The target is the ubiquitin-like domain of mouse UV excision repair protein RAD23 homolog B.

Target sequence: MQVTLKTLQQQTFKIDIDPEETVKALKEKIESEKGKDAFPVAGQKLIYAGKILSDDTALKEYKIDEKNFVVVMVTKPKA

Starting nanobody, numbered sequentially along the chain: QVQLQESGGGLVQAGGSLRLSCAASERGIKFIYMGWYRQAPGKEREFVATIDDDGGAEYADSVKGRFTISRDNAKNTVYLQMNSLKPEDTAVYYCAAHSIEGDRLYQYWGQGTQVTVSS

Predicted structure:
Amino acid sequence: MQVTLKTLQQQTFKIDIDPEETVKALKEKIESEKGKDAFPVAGQKLIYAGKILSDDTALKEYKIDEKNFVVVMVTKPKA
Amino acid sequence: QVQLQESGGGLVQAGGSLRLSCAASERGIKFIYMGWYRQAPGKEREFVATIDDDGGAEYADSVKGRFTISRDNAKNTVYLQMNSLKPEDTAVYYCAAHSIEGDRLYQYWGQGTQVTVSS
Repeated sequence: MQVTLKTLQQQTFKIDIDPEETVKALKEKIESEKGKDAFPVAGQKLIYAGKILSDDTALKEYKIDEKNFVVVMVTKPKA
Repeated sequence: QVQLQESGGGLVQAGGSLRLSCAASERGIKFIYMGWYRQAPGKEREFVATIDDDGGAEYADSVKGRFTISRDNAKNTVYLQMNSLKPEDTAVYYCAAHSIEGDRLYQYWGQGTQVTVSS
């Protein structure tokens, strides 16, 4: 599936991923494609329909519509 | 019930400065992000600046070097210092904040404050 990500800074980008993969796998792919400085996995929060997506849950469980955005927020990771 | 209240908007000549403030009604809520957005007539609302709870700031390219975001976590207040203002900065400026409760993200918006930059 193709997931459209949107940041609070209104940047938009697309990630192709298998819906059987986990939210954590999506975070890792975002880091790989966009860079660790901007999108470190540990600092990412993904939000869909107001809900923060859990790392160990398969993406298909959230029933993400490809026409909608998944919000990505990046905060500083804790040591 | 959280409410955000903007202040500091007004009319200013090009090249001038304004300082916007936005205070939350509740001091006990921890906002992981606070920010400023703006909407000019006939345009979609656009990102201006965000600041995380550790002070990490991001800016839109159109304002970088002219605007500075800061926050006071004890007061749950975010500020936007706007320097070297241009007519293109004319918009309603909205404050936004985000909090986490359980597995949900909550987003809060202020009602907006008008900034008008005359040539």

All structures and outcomes here are computed predictions rather than measurements, so real binding may differ.

The first candidate carries D54Y in the nanobody's CDR2 loop and ranks slightly better than the starting design. Asp54 only grazes the target's Lys76, whereas Tyr54 lies against Thr75, Lys76 and Pro77, near the target's C-terminus. A broad aromatic ring can cover more of this stretch than a short carboxylate, which probably explains the small gain. This candidate becomes the working design, the one to which new mutations are added.

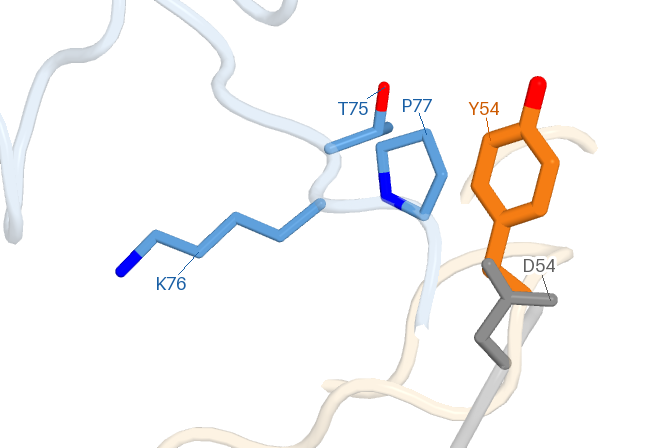
D54Y beside the target's Thr75, Lys76 and Pro77, with the old side chain in gray, the new one in orange and target residues in blue. Only one of the repeated predictions is pictured each time, with dashes for its possible hydrogen bonds; some don't hold up in repeat predictions, and the text doesn't count them.

The next candidate combines I32D in CDR1 with the reversion Y54D, and it ranks worse. Ile32 rests on the target's Met73, but Asp32 finds no stable partner. Asp54 gives up the tyrosine's contacts for a salt bridge with the target's Lys78, and the pose shifts, costing the binder's Tyr33 its hydrogen bond to the target's Val74 backbone. A charge probably suits the nonpolar methionine poorly, although the two mutations cannot be separated here. Neither is kept.

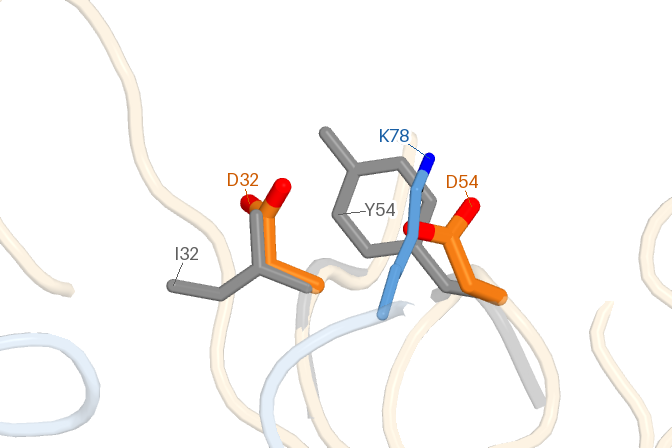
Y54D and I32D with the target's Lys78, the old binder superimposed on the new pose.

With R104L in CDR3, the design ranks slightly worse. Arg104 donates a hydrogen bond to the backbone of the target's Ala49. A leucine side chain cannot do this, and it only brushes the target's Gly50, Lys51 and Ile52. A polar contact seems to be lost with little packing in return, so the working design keeps arginine.

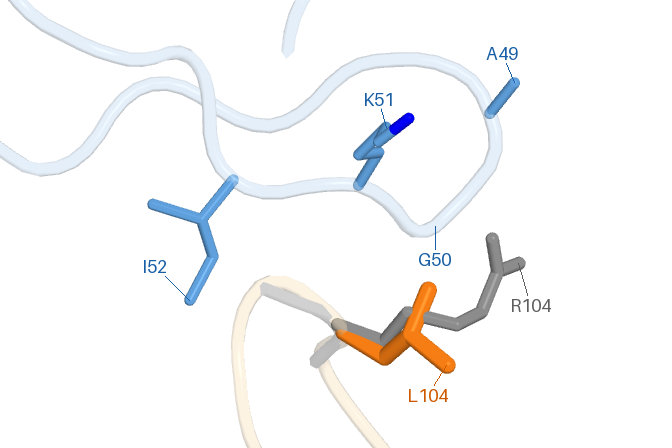
R104L next to the target's Ala49, Gly50, Lys51 and Ile52.

Y33W, in CDR1, leaves the ranking about the same. Tryptophan covers the same target residues as tyrosine, namely Leu8, Met73, Val74 and Thr75, but lacks the hydrogen bond to the Val74 backbone. Elsewhere, the binder loses contacts with the target's Pro77 and Lys51. The larger ring may make up for these losses, suggesting that aromatic coverage is what matters most here. Tyr33 stays.

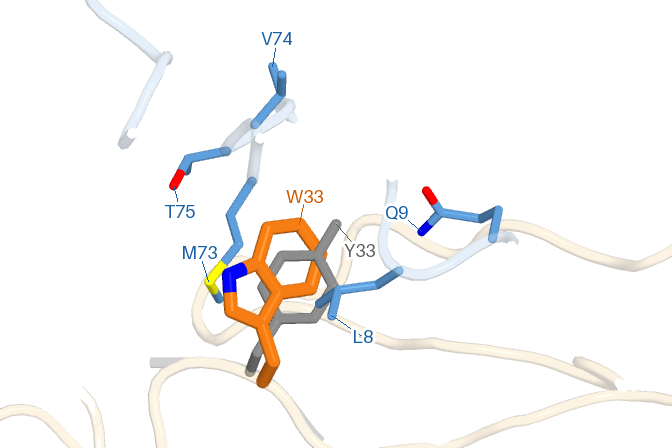
Y33W among the target's Leu8, Gln9, Met73, Val74 and Thr75.

A candidate with D103W in CDR3 ranks worse and is set aside. Asp103 lies against the target's Lys51, forms a salt bridge with it, and shares a backbone-to-backbone hydrogen bond with the target's Ile52. Tryptophan preserves the packing and the backbone bond but cannot pair charges. Meanwhile, the binder's Tyr54 leaves the target's Thr75 and picks up Lys78. The cost may come from accommodating a bulky ring, and need not lie in the missing salt bridge.

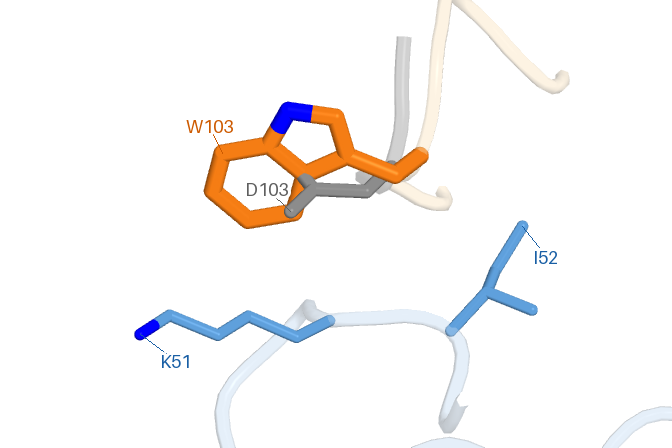
D103W alongside the target's Lys51 and Ile52.

Pairing G55Y in CDR2 with R104Q in CDR3 gives a candidate that ranks worse. Gly55 has no lasting contact, while Tyr55 reaches the target's Ala38 and Val74 and hydrogen-bonds to the Ala38 backbone. Gln104 loses the arginine's bond to the target's Ala49. The binder's Tyr33 also comes away from the target's Met73 and Thr75 and loses its bond to Val74. The new contacts apparently fail to repay the disturbance of established ones, and both mutations are dropped.

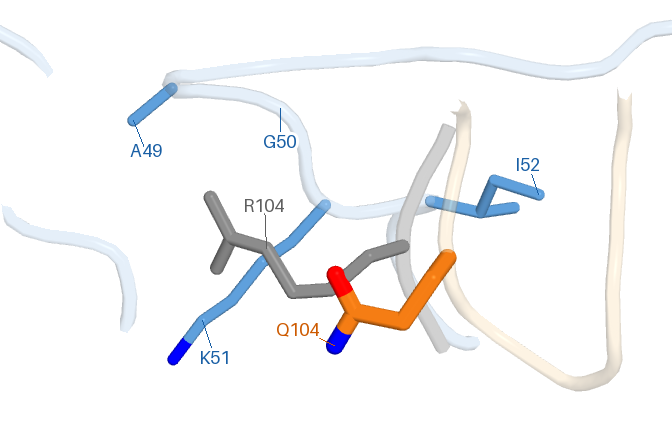
R104Q near the target's Ala49, Gly50, Lys51 and Ile52.

G55E in CDR2 and I100Q in CDR3 are tried together, and the result ranks far worse. In the working design, Ile100 sits against the target's Lys45 and Ile52. The candidate cannot be placed reliably on the target, so its contacts are unknown. Putting a polar amide where a nonpolar side chain was packed is a plausible cause, but so is replacing a flexible glycine with a charged residue. The working design is unchanged.

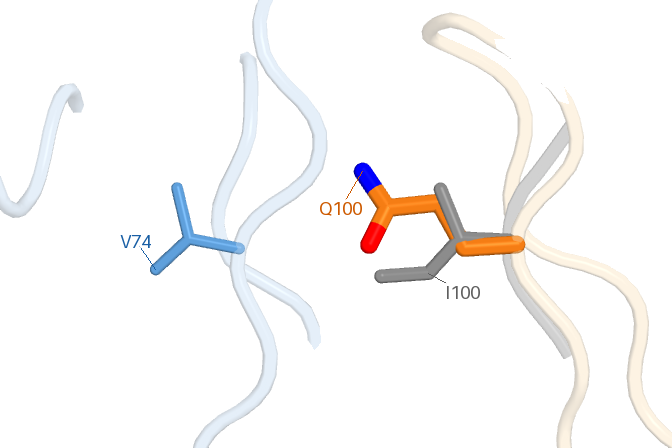
I100Q with the target's Val74, the old binder overlaid on the new pose.

The combination of T50Q in CDR2 and D103Y in CDR3 also ranks far worse and is discarded. It replaces a threonine that hydrogen-bonds to the target's Gln9 and an aspartate that pairs with the target's Lys51. Both new side chains are larger and might fit poorly, but the predicted pose is too uncertain to show what either does.

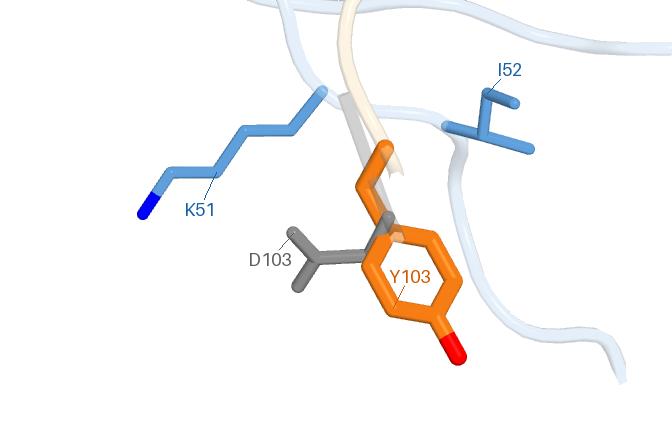
D103Y with the target's Lys51 and Ile52.

On its own, D103E ranks about level with the working design. Glutamate keeps the negative charge and the backbone bond to the target's Ile52, yet loses both the packing and the salt bridge with Lys51. That bridge therefore looks dispensable, which makes bulk the likelier problem for tryptophan at this position. Asp103 is retained.

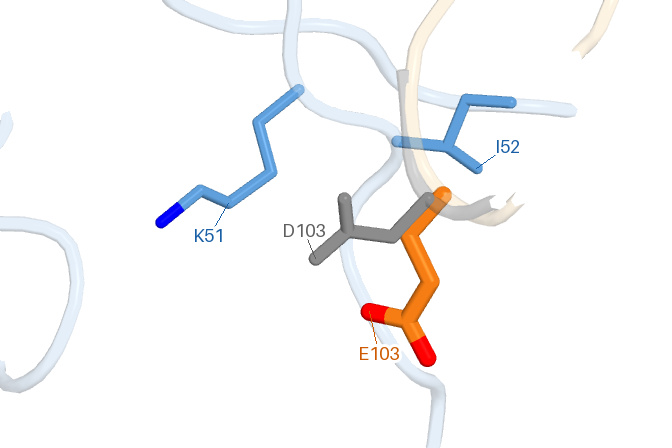
D103E beside the target's Lys51 and Ile52.

The CDR2 mutation D52T makes no clear difference to the ranking. The binder's Asp52 only skims the target's Thr75 and Lys76, and threonine is similarly marginal against Val74 and Lys76. Little is present to be lost and little is added, so the mutation is not carried forward.

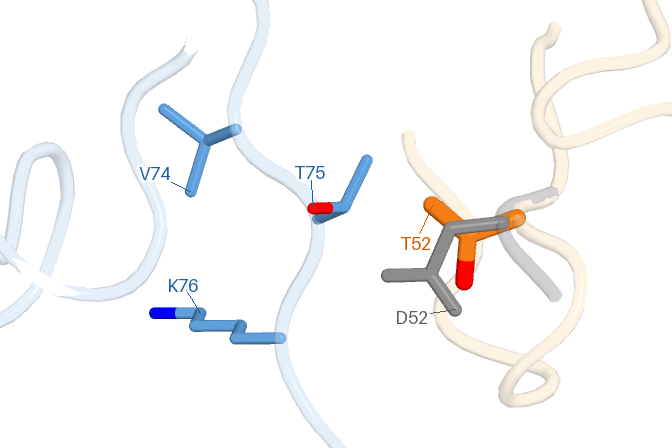
D52T near the target's Val74, Thr75 and Lys76.

R104Y ranks slightly better. The arginine's hydrogen bond to the target's Ala49 gives way to a ring lying against the target's Gly50 and Lys51, while the binder's Asp103 loses its salt bridge. Glycine leaves the backbone exposed, and a flat ring may settle on that surface in a way that leucine and glutamine do not. Tyr104 joins Tyr54 in the working design.

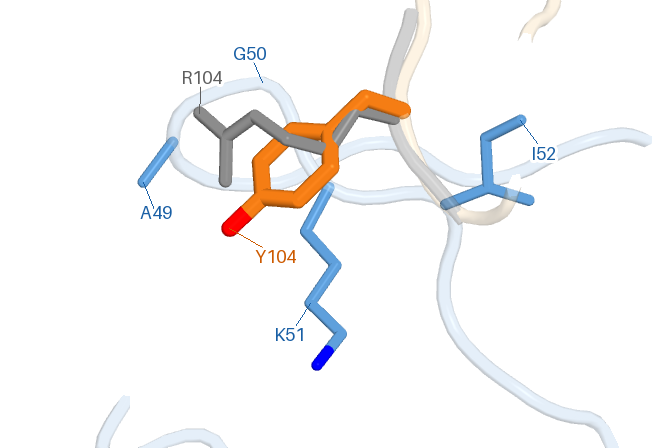
R104Y at the target's Ala49, Gly50, Lys51 and Ile52.

A candidate carrying D53E in CDR2 and H98Y in CDR3 ranks better. Asp53 has only a glancing contact with the target's Thr75, and Glu53 has none that persists. His98 touches the target's Leu8 and Met73, whereas Tyr98 touches only Leu8. A salt bridge between the binder's Glu58 and the target's Lys76 also disappears. These contacts do not explain the gain, and neither mutation can be credited alone. Both enter the working design.

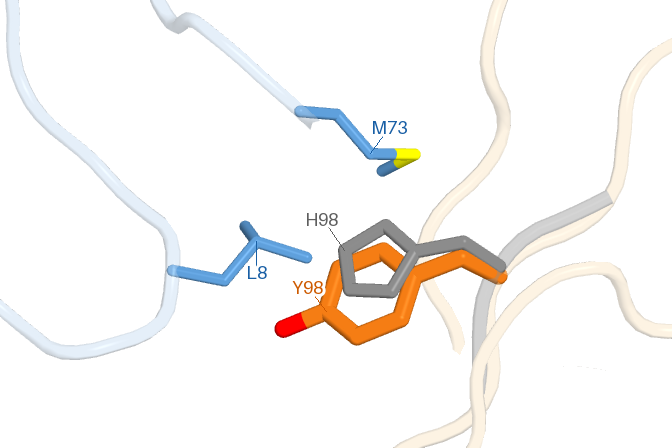
H98Y with the target's Leu8 and Met73.

In this new background, the reversion Y104R ranks about the same. Arginine regains its hydrogen bond to the target's Ala49 and touches Gly50, and the binder's Asp103 again forms its salt bridge with the target's Lys51. The arginine's polar contacts and the tyrosine's packing appear to be nearly equivalent solutions, consistent with the narrow margin between them earlier. The working design keeps Tyr104.

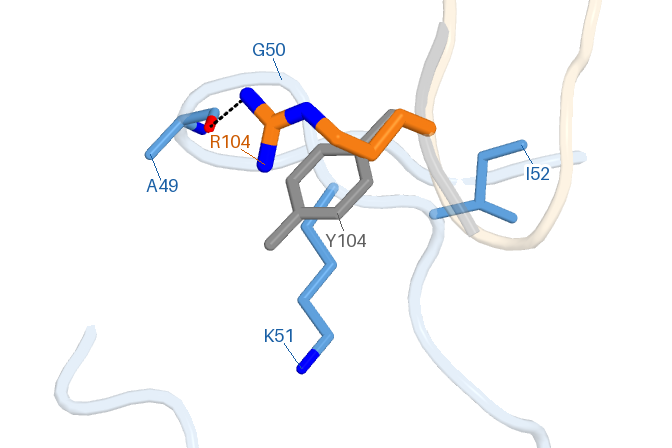
Y104R beside the target's Ala49, Gly50, Lys51 and Ile52.

The ranking hardly moves with E58T in CDR2. Glu58 is only just in reach of the target's Gln9, while the shorter, branched threonine fits against it. This extra contact seems too minor to matter, and Glu58 remains.

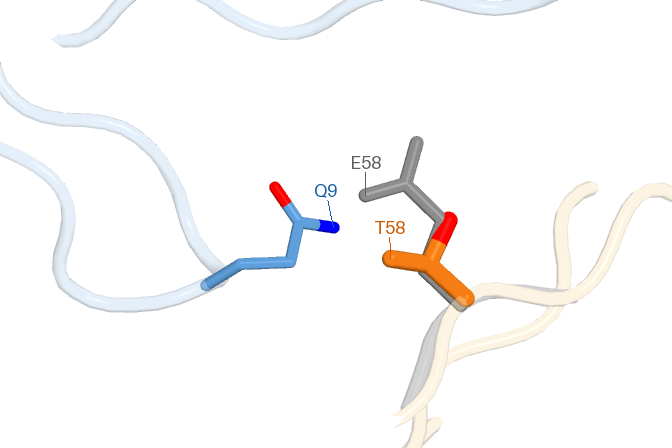
E58T next to the target's Gln9.

Making Y54G and E58D together in CDR2 produces a candidate that ranks far worse. Glycine has no side chain to replace the ring lying along the target's Thr75, Lys76 and Pro77. The binder's Tyr33 and Asp52 also lose hold of Thr75, and Asp52 loses a hydrogen bond that it now makes to the Lys76 backbone in the working design. Asp58 touches the target's Gln9, much as threonine does. The missing ring is the likelier cause, though the pair does not isolate it, and neither mutation is adopted.

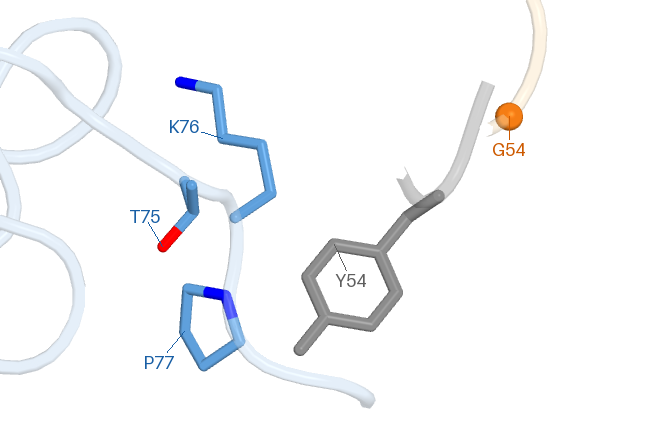
Y54G with the target's Thr75, Lys76 and Pro77.

L105F in CDR3 ranks worse. Leucine and phenylalanine both contact the target's Ile47 and Met73, and both make a backbone hydrogen bond with the target's Gly50. The differences appear in CDR2, where Asp52 and Tyr54 lose contact with the target's Thr75, and Asp52 loses its bond to Lys76. The larger ring may nudge the nanobody enough to loosen another part of the interface. Leu105 is kept.

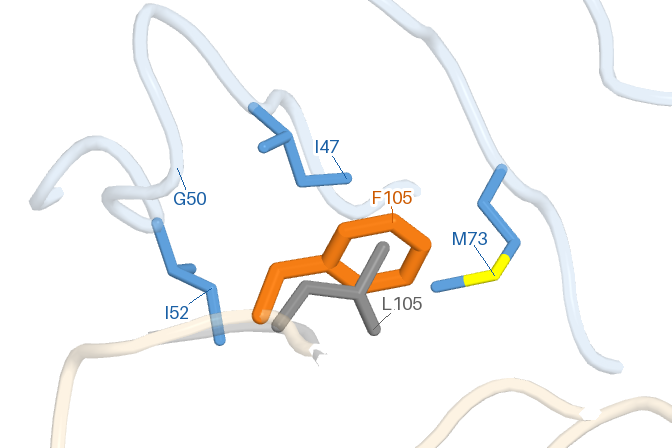
L105F among the target's Ile47, Gly50, Ile52 and Met73.

With I32A in CDR1, the candidate ranks worse. Alanine scarcely reaches the target's Met73, on which isoleucine rests. Other contacts rearrange: the binder's Glu58 gains a salt bridge with the target's Lys76, while its Asp52 and Tyr54 lose contacts with that lysine. Together with the earlier candidate containing Asp32, this suggests that the position needs a nonpolar side chain long enough to meet the methionine. Ile32 stays.

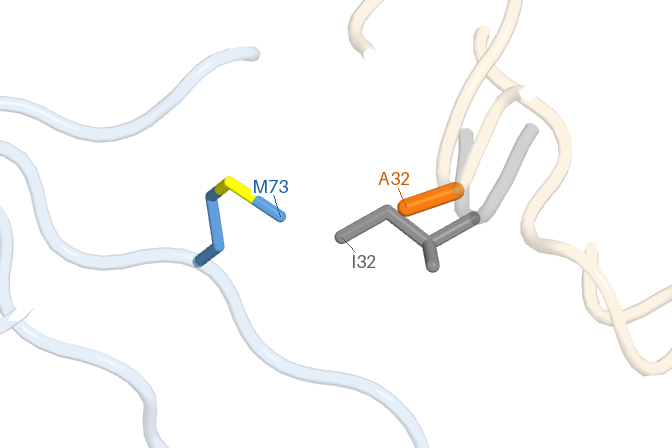
I32A beside the target's Met73.

The best design overall is the working design carrying D53E, D54Y, H98Y and R104Y. It ranks far better than the starting nanobody, and its interface is predicted with moderate confidence.

Final sequence: QVQLQESGGGLVQAGGSLRLSCAASERGIKFIYMGWYRQAPGKEREFVATIDEYGGAEYADSVKGRFTISRDNAKNTVYLQMNSLKPEDTAVYYCAAYSIEGDYLYQYWGQGTQVTVSS

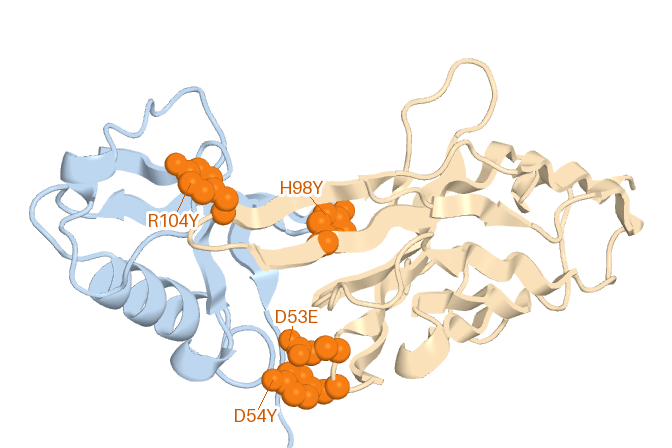
The final complex, with the target in pale blue, the binder in pale orange and the side chains that differ from the start as orange spheres.

The predictions favor a binder that covers the target's nonpolar Leu8, Ile47 and Met73 with hydrophobic side chains of matching size. On the nanobody, that means isoleucine at position 32, an aromatic ring at 33 and leucine at 105. Tyr98 also meets the target's Leu8, although it is favored only as tested, together with Glu53.

Around this core, the predictions favor tyrosine at binder position 54, lying along the target's Thr75 to Pro77. Opposite the target's Ala49 to Ile52, position 104 takes tyrosine or arginine and position 103 takes either acidic residue, while the backbones of binder residues 103 and 105 supply hydrogen bonds. The best design also retains Ile100 against the target's Lys45 and Ile52, and uses Thr50 and the framework residues Tyr37, Arg45 and Phe47 to engage the target's Leu8 to Gln10, though none of these is tested alone.

The predictions argue against shrinking binder residue 32, placing leucine at 104, or putting a large ring at 103 or 105. Less directly, since the evidence comes from paired mutations, they discourage a charge at 32, glycine at 54, glutamine at 50 or 100, and replacing Gly55. On this target, they favor well-fitted packing that leaves neighboring contacts intact over the gain of an individual salt bridge.